Sequence changes in a nanobody modelled against a DUF433 domain-containing protein

The target is a DUF433 domain-containing protein from Solibacteraceae, possibly a single domain of it.

Target sequence: MSAEKRARLNEIVSADPQLMHGTPCFRGTRVPVHLLLDDLKSGATINEFLAGCPSVPRSFVEAYLELAQDLVAECVVS

Starting nanobody (VHH), numbered sequentially along the chain: DVQLVESGGGLVQPGGSLRLSCAASESIISSNAMAWYRQGPGEQRELVAVIMRAGNTYYADSVKGRFTISRDNAKNMVYLLMSNLRPEDTAVYYCNRLDSDPWGQGTQVTVSS

Modelled complex:
């Protein structure tokens, strides 16, 4: 993973050992990032996820998904 | 403001079972991702289980296969069924909307022989 993409990820996700046992959460929240993907895999929409987790900014969800796409593409091309 | 009341804690022997309950207003339980947290003596508060509005559940690795979170929207209740309890499960258990403050008083679970 490139240093640039790592820096972008750090703007929207945090993993603080002193919080949630280091579970990656959307930055500024105690909401684990994997809950978004679990909801989407079950057929929930982004809007349904956000309604249940109002502390998470929509922009962070969108940035997370875009970055995930970019990282997957980077891995397969390299 | 919203009041969430936890109950059902107690003293139980290792291997035992307990069901915790969380009562809230009708709209809170159905409208939010709901979570159970726990804090043991000298420990950080940790996320134990989540039930999303869509019905998906998440469990901390330490409790997977032993704990089950559920929700009954008609009764305005969230439950945590705990089975095969271990001494390390000893903690005050709190119910809340995921990532919300303030916290209630919690309910004490003590697993000891």
């Amino acid at each position: 993973m490139s240093a640039e993409k790592r820096a972008r990820l750090n703007e929207i996700v945090s993993a603080d050992p002193q919080l949630m046992h280091g579970t990656p959460c959307f930055r500024g929240t105690r909401v684990p990032v994997h809950l978004l993907l679990d909801d989407l895999k079950s057929g929930a929409t982004i809007n349904e996820f956000l309604a249940g987790c109002p502390s998470v900014p929509r922009s962070f969800v969108e940035a997370y998904l875009e970055l995930a796409q970019d990282l997957v593409a980077e891995c397969v091309v390299s | 403001d919203v009041q969430l009341v936890e109950s059902g804690g107690g003293l139980v022997q290792p291997g035992g079972s307990l069901r915790l309950s969380c009562a809230a207003s009708e709209s809170i339980i159905s409208s939010n991702a709901m979570a159970w947290y726990r804090q043991g003596p000298g420990e950080q508060r940790e996320l134990v289980a989540v039930i999303m509005r869509a019905g998906n559940t998440y469990y901390a690795d330490s409790v997977k296969g032993r704990f089950t979170i559920s929700r009954d929207n008609a009764k305005n209740m969230v439950y945590l069924l705990m089975s095969n309890l271990r001494p390390e499960d000893t903690a005050v258990y709190y119910c809340n909307r995921l990532d919300s403050d303030p916290w209630g008083q919690g309910t004490q679970v003590t697993v000891s022989s």

Nothing here has been assayed, and all structures and effects on binding are model predictions.

(1) The first candidate is R53→K/L98→I. In CDR2, R53 hydrogen-bonds to the backbone of target E48 and lies against target A51 and G52, while L98 in CDR3 rests on target V31. When both changes enter the starting design, which is the initial baseline, predicted binding holds steady. K53 keeps the A51 and G52 contacts without the hydrogen bond, and I98 still meets V31. Charge and hydrophobicity are conserved, which probably explains the tolerance. Neither change is retained.

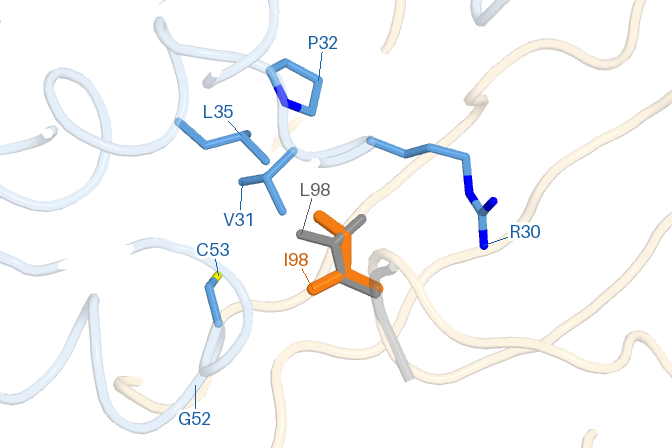
L98→I beside target R30, V31 and L35, with the old side chain gray, the new one orange and target residues blue. Throughout, dashed lines are the polar contacts of just the one model drawn; the text goes by what most predictions agree on, which may be fewer bonds.

(2) S100→Q lengthens a CDR3 residue that only grazes target R30. The variant's predicted affinity is similar to that of the baseline. Q100 reaches target P54, but a polar amide against a proline ring seems to add little, and S100 stays.

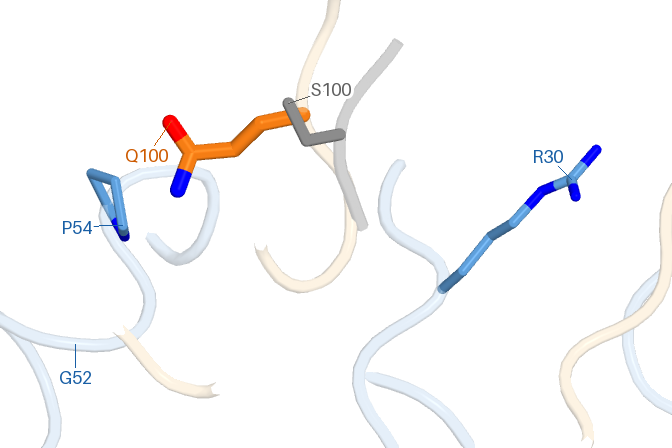
S100→Q with target R30, G52 and P54.

(3) L98→N puts a polar amide in place of the CDR3 leucine resting on target V31. The binder with this change is predicted to be a far weaker hit than the baseline, and the model cannot place it reliably. Asparagine is close to leucine in size, so the likely cause is the loss of a hydrophobic partner for V31. L98 is kept.

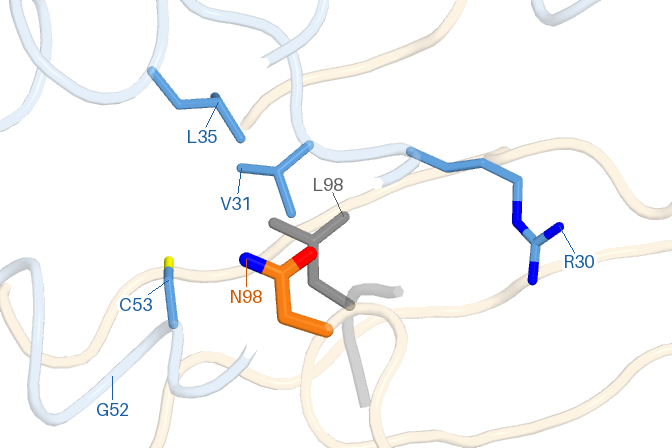
L98→N with target R30, V31 and L35.

(4) S31→Y/S100→G alters CDR1, where S31 skims target A51 and G52, and CDR3, where S100 skims target R30. When the pair is introduced, predicted binding improves. Y31 remains peripheral, but the backbones of binder G100 and L98 now hydrogen-bond to target R30, as does framework Y37, and framework W103 lies against it. Binder R53 and N56 lose their bonds to the backbones of target E48 and D38, respectively. Glycine may let CDR3 settle around R30, although this candidate alone cannot separate the changes. It becomes the baseline.

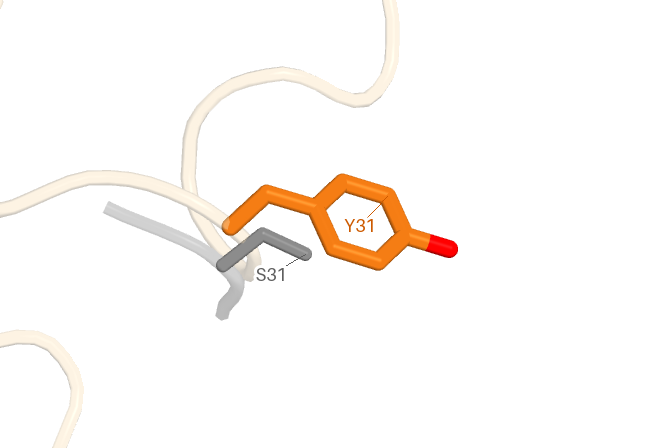
S31→Y, with no target residue near enough to be drawn.

(5) Y58→R/D99→W replaces residues in CDR2 and CDR3. Y58 contacts target L35 and D38 and hydrogen-bonds to D39, while D99 contacts target V31 and hydrogen-bonds to the side chain and backbone of S55. The variant's predicted affinity is far below the baseline's, with no dependable binding mode. Tryptophan may crowd the aspartate's site, and arginine removes a ring from beside L35, but either could be responsible. Both are discarded.

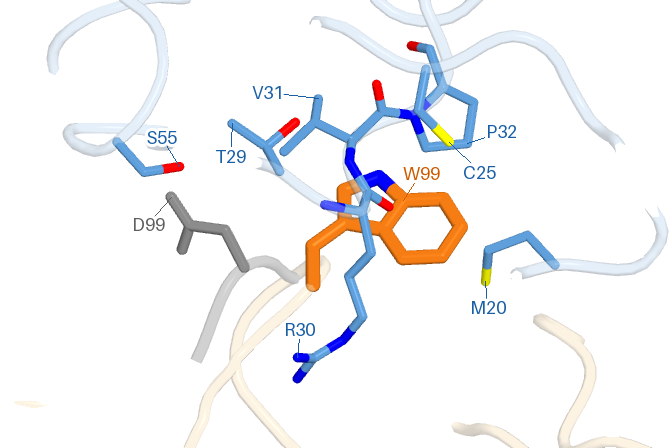
D99→W, laid onto the baseline pose, with target T29, R30, V31 and S55.

(6) G100→S restores the original serine in CDR3, where the glycine backbone hydrogen-bonds to target R30. The binder with this reversion is a weaker predicted hit than the baseline. S100 keeps that bond, and binder N56 gains one to target S42, but binder Y37, L98 and W103 lose their interactions with R30. Because Y31 is unchanged, the comparison isolates a benefit of glycine, plausibly its backbone freedom. G100 stays.

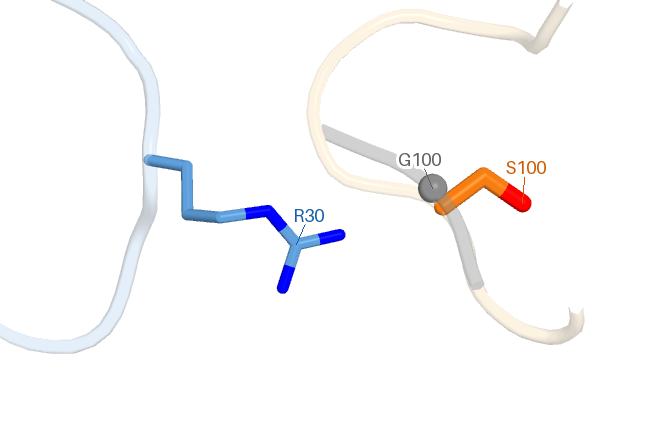
G100→S with target R30.

(7) N56→Q/D99→I changes CDR2 N56, which hydrogen-bonds to target D39 and touches S42, along with CDR3 D99, which sits by target V31 and bonds to S55. With these changes in the baseline, predicted binding declines sharply and the complex is no longer modelled with certainty. An isoleucine side chain cannot hydrogen-bond to S55, which offers one explanation, though the longer amide at binder position 56 may also contribute. The baseline is unchanged.

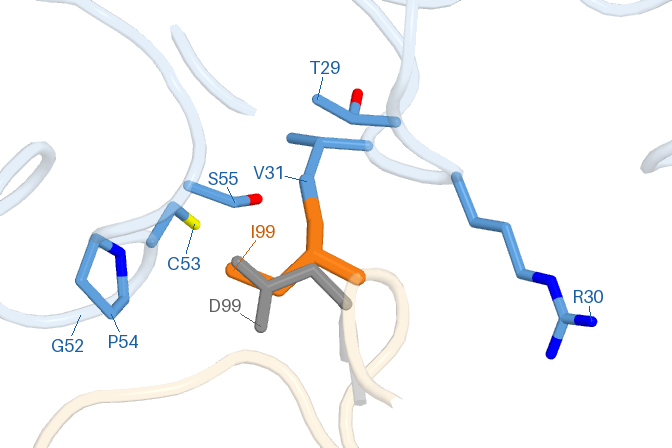
D99→I with target R30, V31, C53 and S55.

(8) In A33→Y/L98→D, the CDR1 alanine being replaced shares a backbone-to-backbone hydrogen bond with target G52. The CDR3 leucine contacts target V31 and L35 and bonds to R30 through its backbone. The variant has lower predicted affinity than the baseline, and its pose shifts. Y33 now meets target R30 and V31, D98 bonds to target S55, and binder N32 takes over the G52 bond. Binder R53 leaves target A51 and G52, and binder D99 leaves V31. The rearrangement may partly offset the missing leucine, but neither change is adopted.

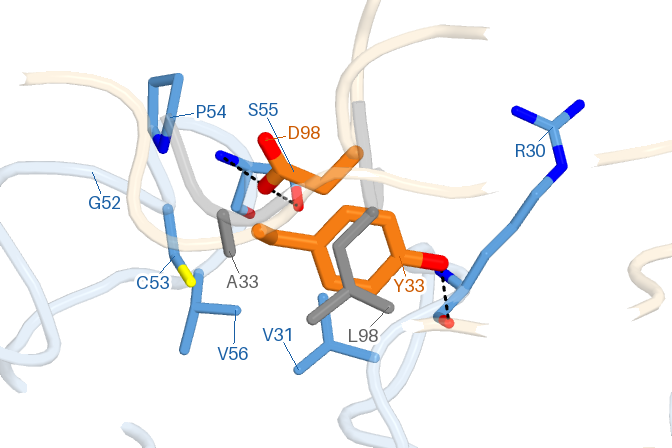
A33→Y/L98→D with target R30, V31, G52, C53 and S55.

(9) D99→N/G100→R alters neighbouring CDR3 residues that hydrogen-bond to target S55 and R30, respectively. The binder with this pair is predicted to be a much weaker hit than the baseline and has no well-defined position on the target. Removing a negative charge and adding a positive one beside target R30 is probably unfavorable, and glycine's flexibility is lost too. The effects cannot be separated, and the pair is dropped.

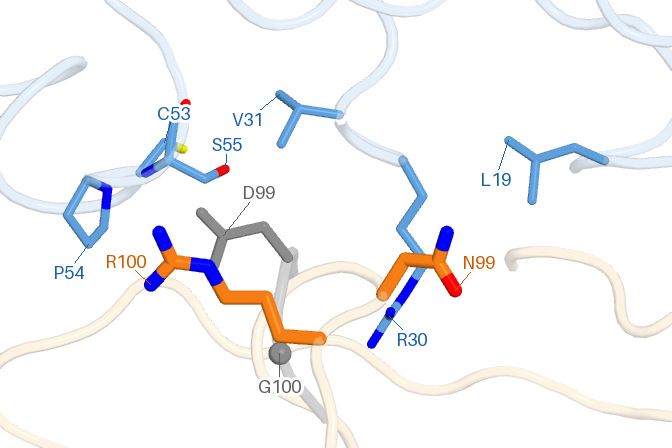
D99→N/G100→R, superposed on the baseline pose, with target R30, V31 and S55.

(10) N32→D/L98→A combines a change in CDR1, where N32 brushes target G52 and P54, with shortening of the CDR3 leucine that covers target V31 and L35. When both are introduced, predicted binding falls steeply. D32 makes only marginal contact with target A51 and G52, and A98 scarcely reaches target R30 and V31. Lost hydrophobic contact would agree with candidate 3, although the new charge may share the blame. Neither is retained.

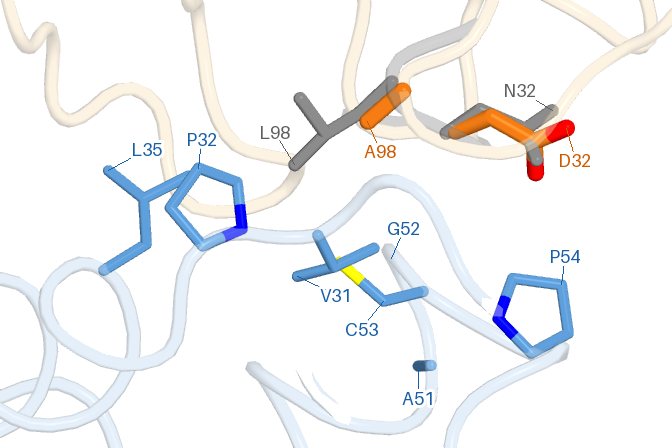
N32→D/L98→A with target V31, L35, G52 and P54.

(11) G100→D places an acid at the CDR3 position whose backbone bonds to target R30. The variant's predicted affinity is lower than the baseline's. Despite their opposite charges, D100 hardly engages R30, and binder Y37 and L98 lose their hydrogen bonds to it. As with serine, a side chain here appears to disturb the arrangement around the arginine, so glycine remains.

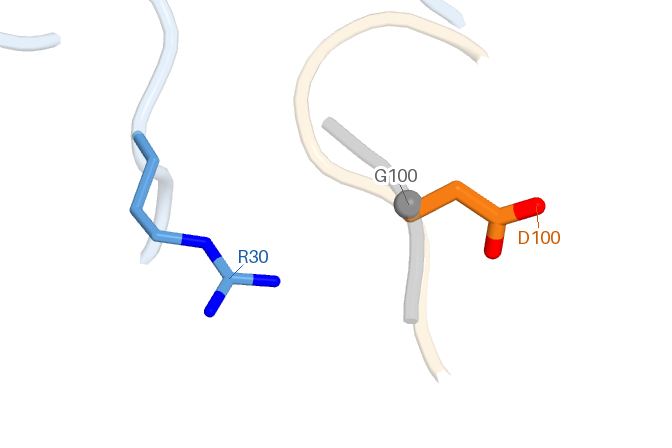
G100→D with target R30.

(12) Y31→S/M52→I reverts CDR1 Y31, which lightly touches target A51 and G52, and replaces CDR2 M52, which lies against target D39 and F49. The binder with these changes is a far weaker predicted hit than the baseline, and no reliable complex emerges. Since the starting design docks with S31, suspicion falls on the branched isoleucine, which may lack methionine's reach and flexibility. That change is not tested alone, and both are set aside.

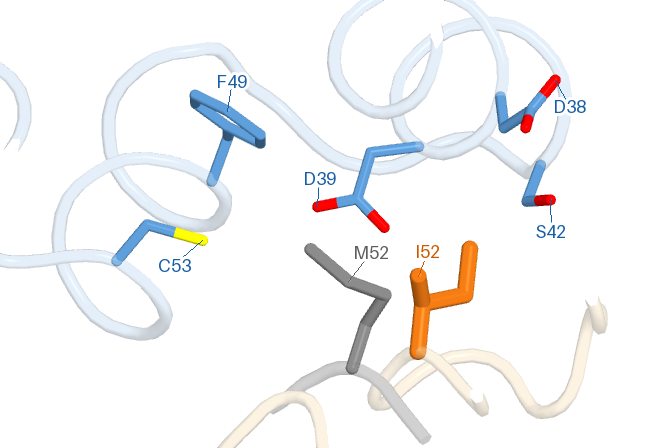
M52→I with target D38, D39 and F49.

(13) Y58→L removes the CDR2 ring that contacts target L35 and D38 and hydrogen-bonds to D39. When it is introduced into the baseline, predicted binding declines. L58 contacts target H34 and L35 but makes no bond to D39, and a new bond from binder N56 to target S42 does not make up the difference. Tyrosine probably suits this mixed surface by offering both a broad ring and a hydroxyl, and it is kept.

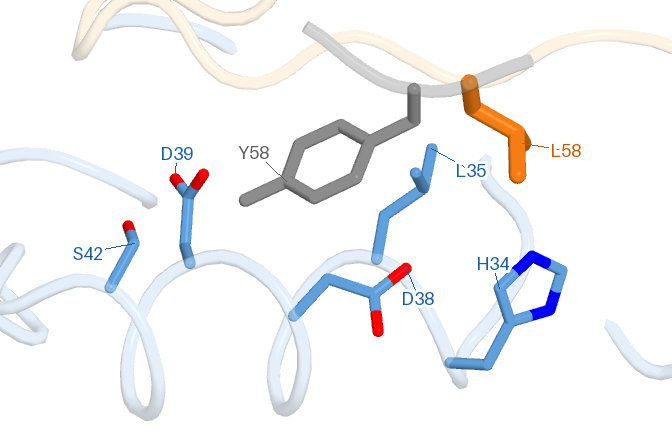
Y58→L with target H34, L35, D38 and D39.

(14) N32→S shortens the CDR1 residue at the fringe of target G52 and P54. The variant's predicted affinity is comparable to the baseline's. S32 just grazes G52, suggesting that neither small polar side chain contributes much. The change is not carried forward.

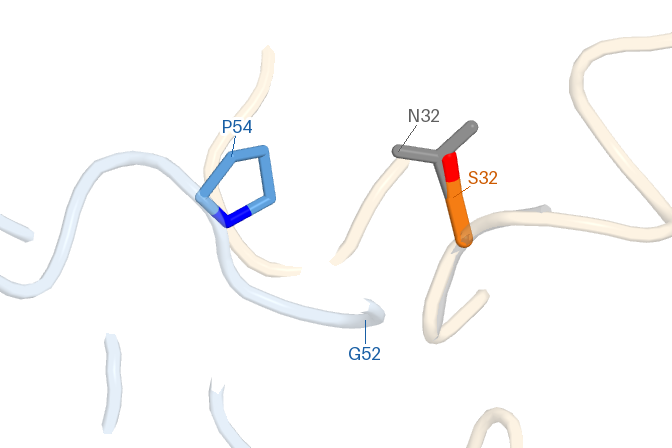
N32→S with target G52 and P54.

(15) N56→Y enlarges the CDR2 residue that hydrogen-bonds to target D39 and touches S42. The binder with this change is predicted to be a stronger hit than the baseline. Y56 hydrogen-bonds to target D38 instead and lies against both D38 and S42. The ring likely covers more of this helical surface while still giving an acid a hydrogen-bond donor. This candidate becomes the baseline.

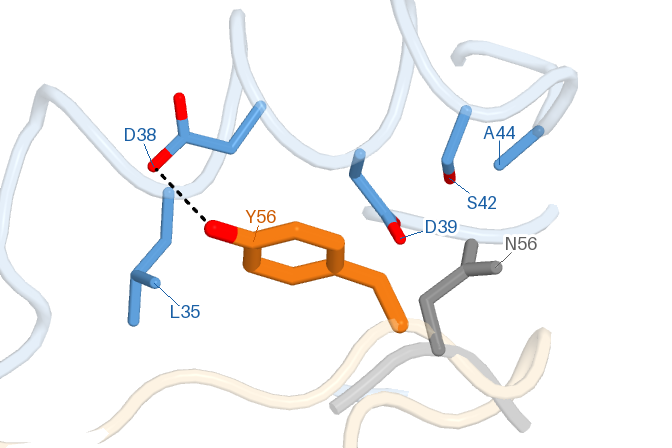
N56→Y with target D38, D39 and S42.

(16) R97→Y replaces a CDR3 arginine that has only slight contact with target R30. With the change in place, predicted binding holds steady. Y97 is equally marginal, and binder R53 gains contact with target E48. Binder Y37 and L98 lose their hydrogen bonds to R30, and binder D99 loses a salt bridge to it. The contacts do not explain why these losses cost so little. R97 stays.

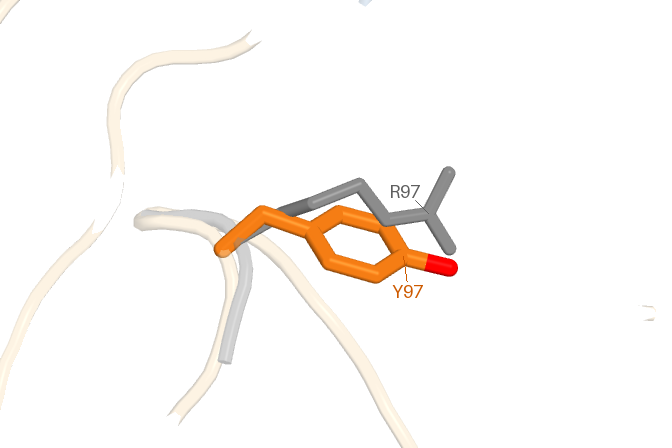
R97→Y, with no target residue within drawing distance.

(17) D99→L substitutes a nonpolar residue of similar size in CDR3. In the current baseline, D99 contacts target T29 and V31, hydrogen-bonds to S55 and the R30 backbone, and forms a salt bridge with R30. The variant's predicted affinity is far lower, and its placement is uncertain. This single change suggests that the site needs the carboxylate's polar interactions, consistent with the losses in candidates 5, 7 and 9. D99 is retained.

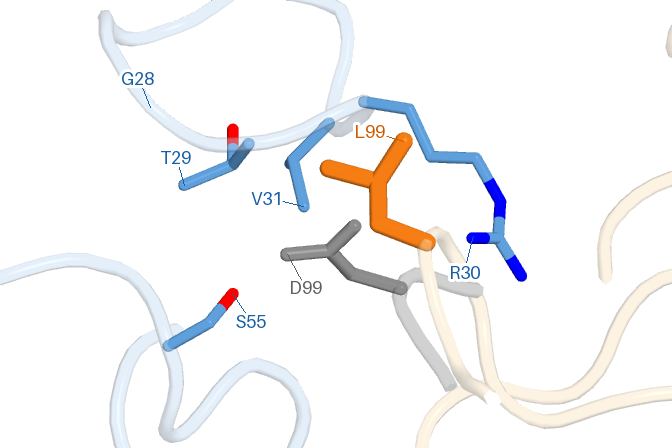
D99→L, overlaid on the baseline pose, with target T29, R30, V31 and S55.

(18) I29→V/N32→F changes CDR1, where I29 has no persistent target contact and N32 skims target G52 and P54. The binder with both changes is a stronger predicted hit than the baseline. V29 still makes no steady contact, whereas F32 rests against target P54. Binder Y31, R53 and D99 gain contacts with target A51, E48 and C53, respectively. Binder L98 leaves target L35, and D99 loses target T29 and its bond to the R30 backbone. An aromatic ring against proline is a plausible source of the gain, though an indirect effect of V29 cannot be excluded. Both changes are kept.

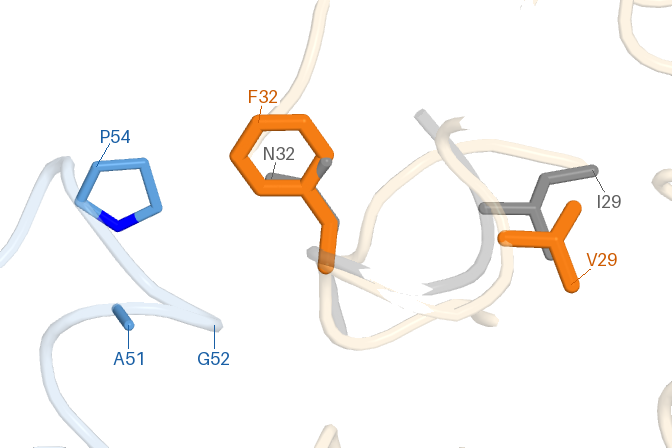
I29→V/N32→F with target A51, G52 and P54.

Candidate 18 is the best design overall. It carries I29→V/S31→Y/N32→F/N56→Y/S100→G, has a confidently modelled interface, and is predicted to bind far better than the starting nanobody.

Final sequence: DVQLVESGGGLVQPGGSLRLSCAASESIVSYFAMAWYRQGPGEQRELVAVIMRAGYTYYADSVKGRFTISRDNAKNMVYLLMSNLRPEDTAVYYCNRLDGDPWGQGTQVTVSS

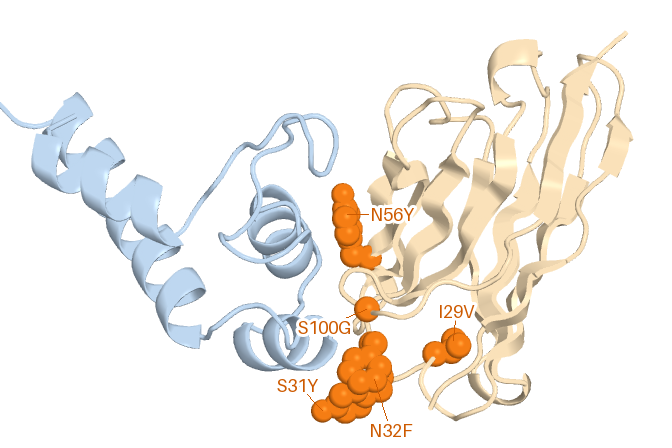
The final complex, with the target pale blue, the binder pale orange and side chains that differ from the start as orange spheres.

Around target R30, V31 and S55, the predictions favor a CDR3 with a sizeable aliphatic residue at 98 (leucine, or apparently isoleucine), aspartate at 99 and glycine at 100. In the final model, target R30 is held by the CDR3 backbone, a salt bridge from binder D101, and framework Y37 and W103.

Along target H34, L35, D38, D39 and S42, the predictions favor tyrosines at binder positions 56 and 58, which combine ring contact with the capacity to hydrogen-bond. They also support keeping binder M52 against target L35, D39 and F49, although that evidence comes from a paired change. At target A51 to P54, the preferred design keeps the backbone bond from binder A33 to G52 and presents aromatic residues at 31 and 32, neither credited in isolation.

The predictions argue against replacing binder D99, making position 98 small or polar, adding a side chain at 100, or trading Y58 for leucine. Charge complementarity alone is a poor guide, since an acid at binder position 100 lowers predicted affinity despite the nearby target arginine.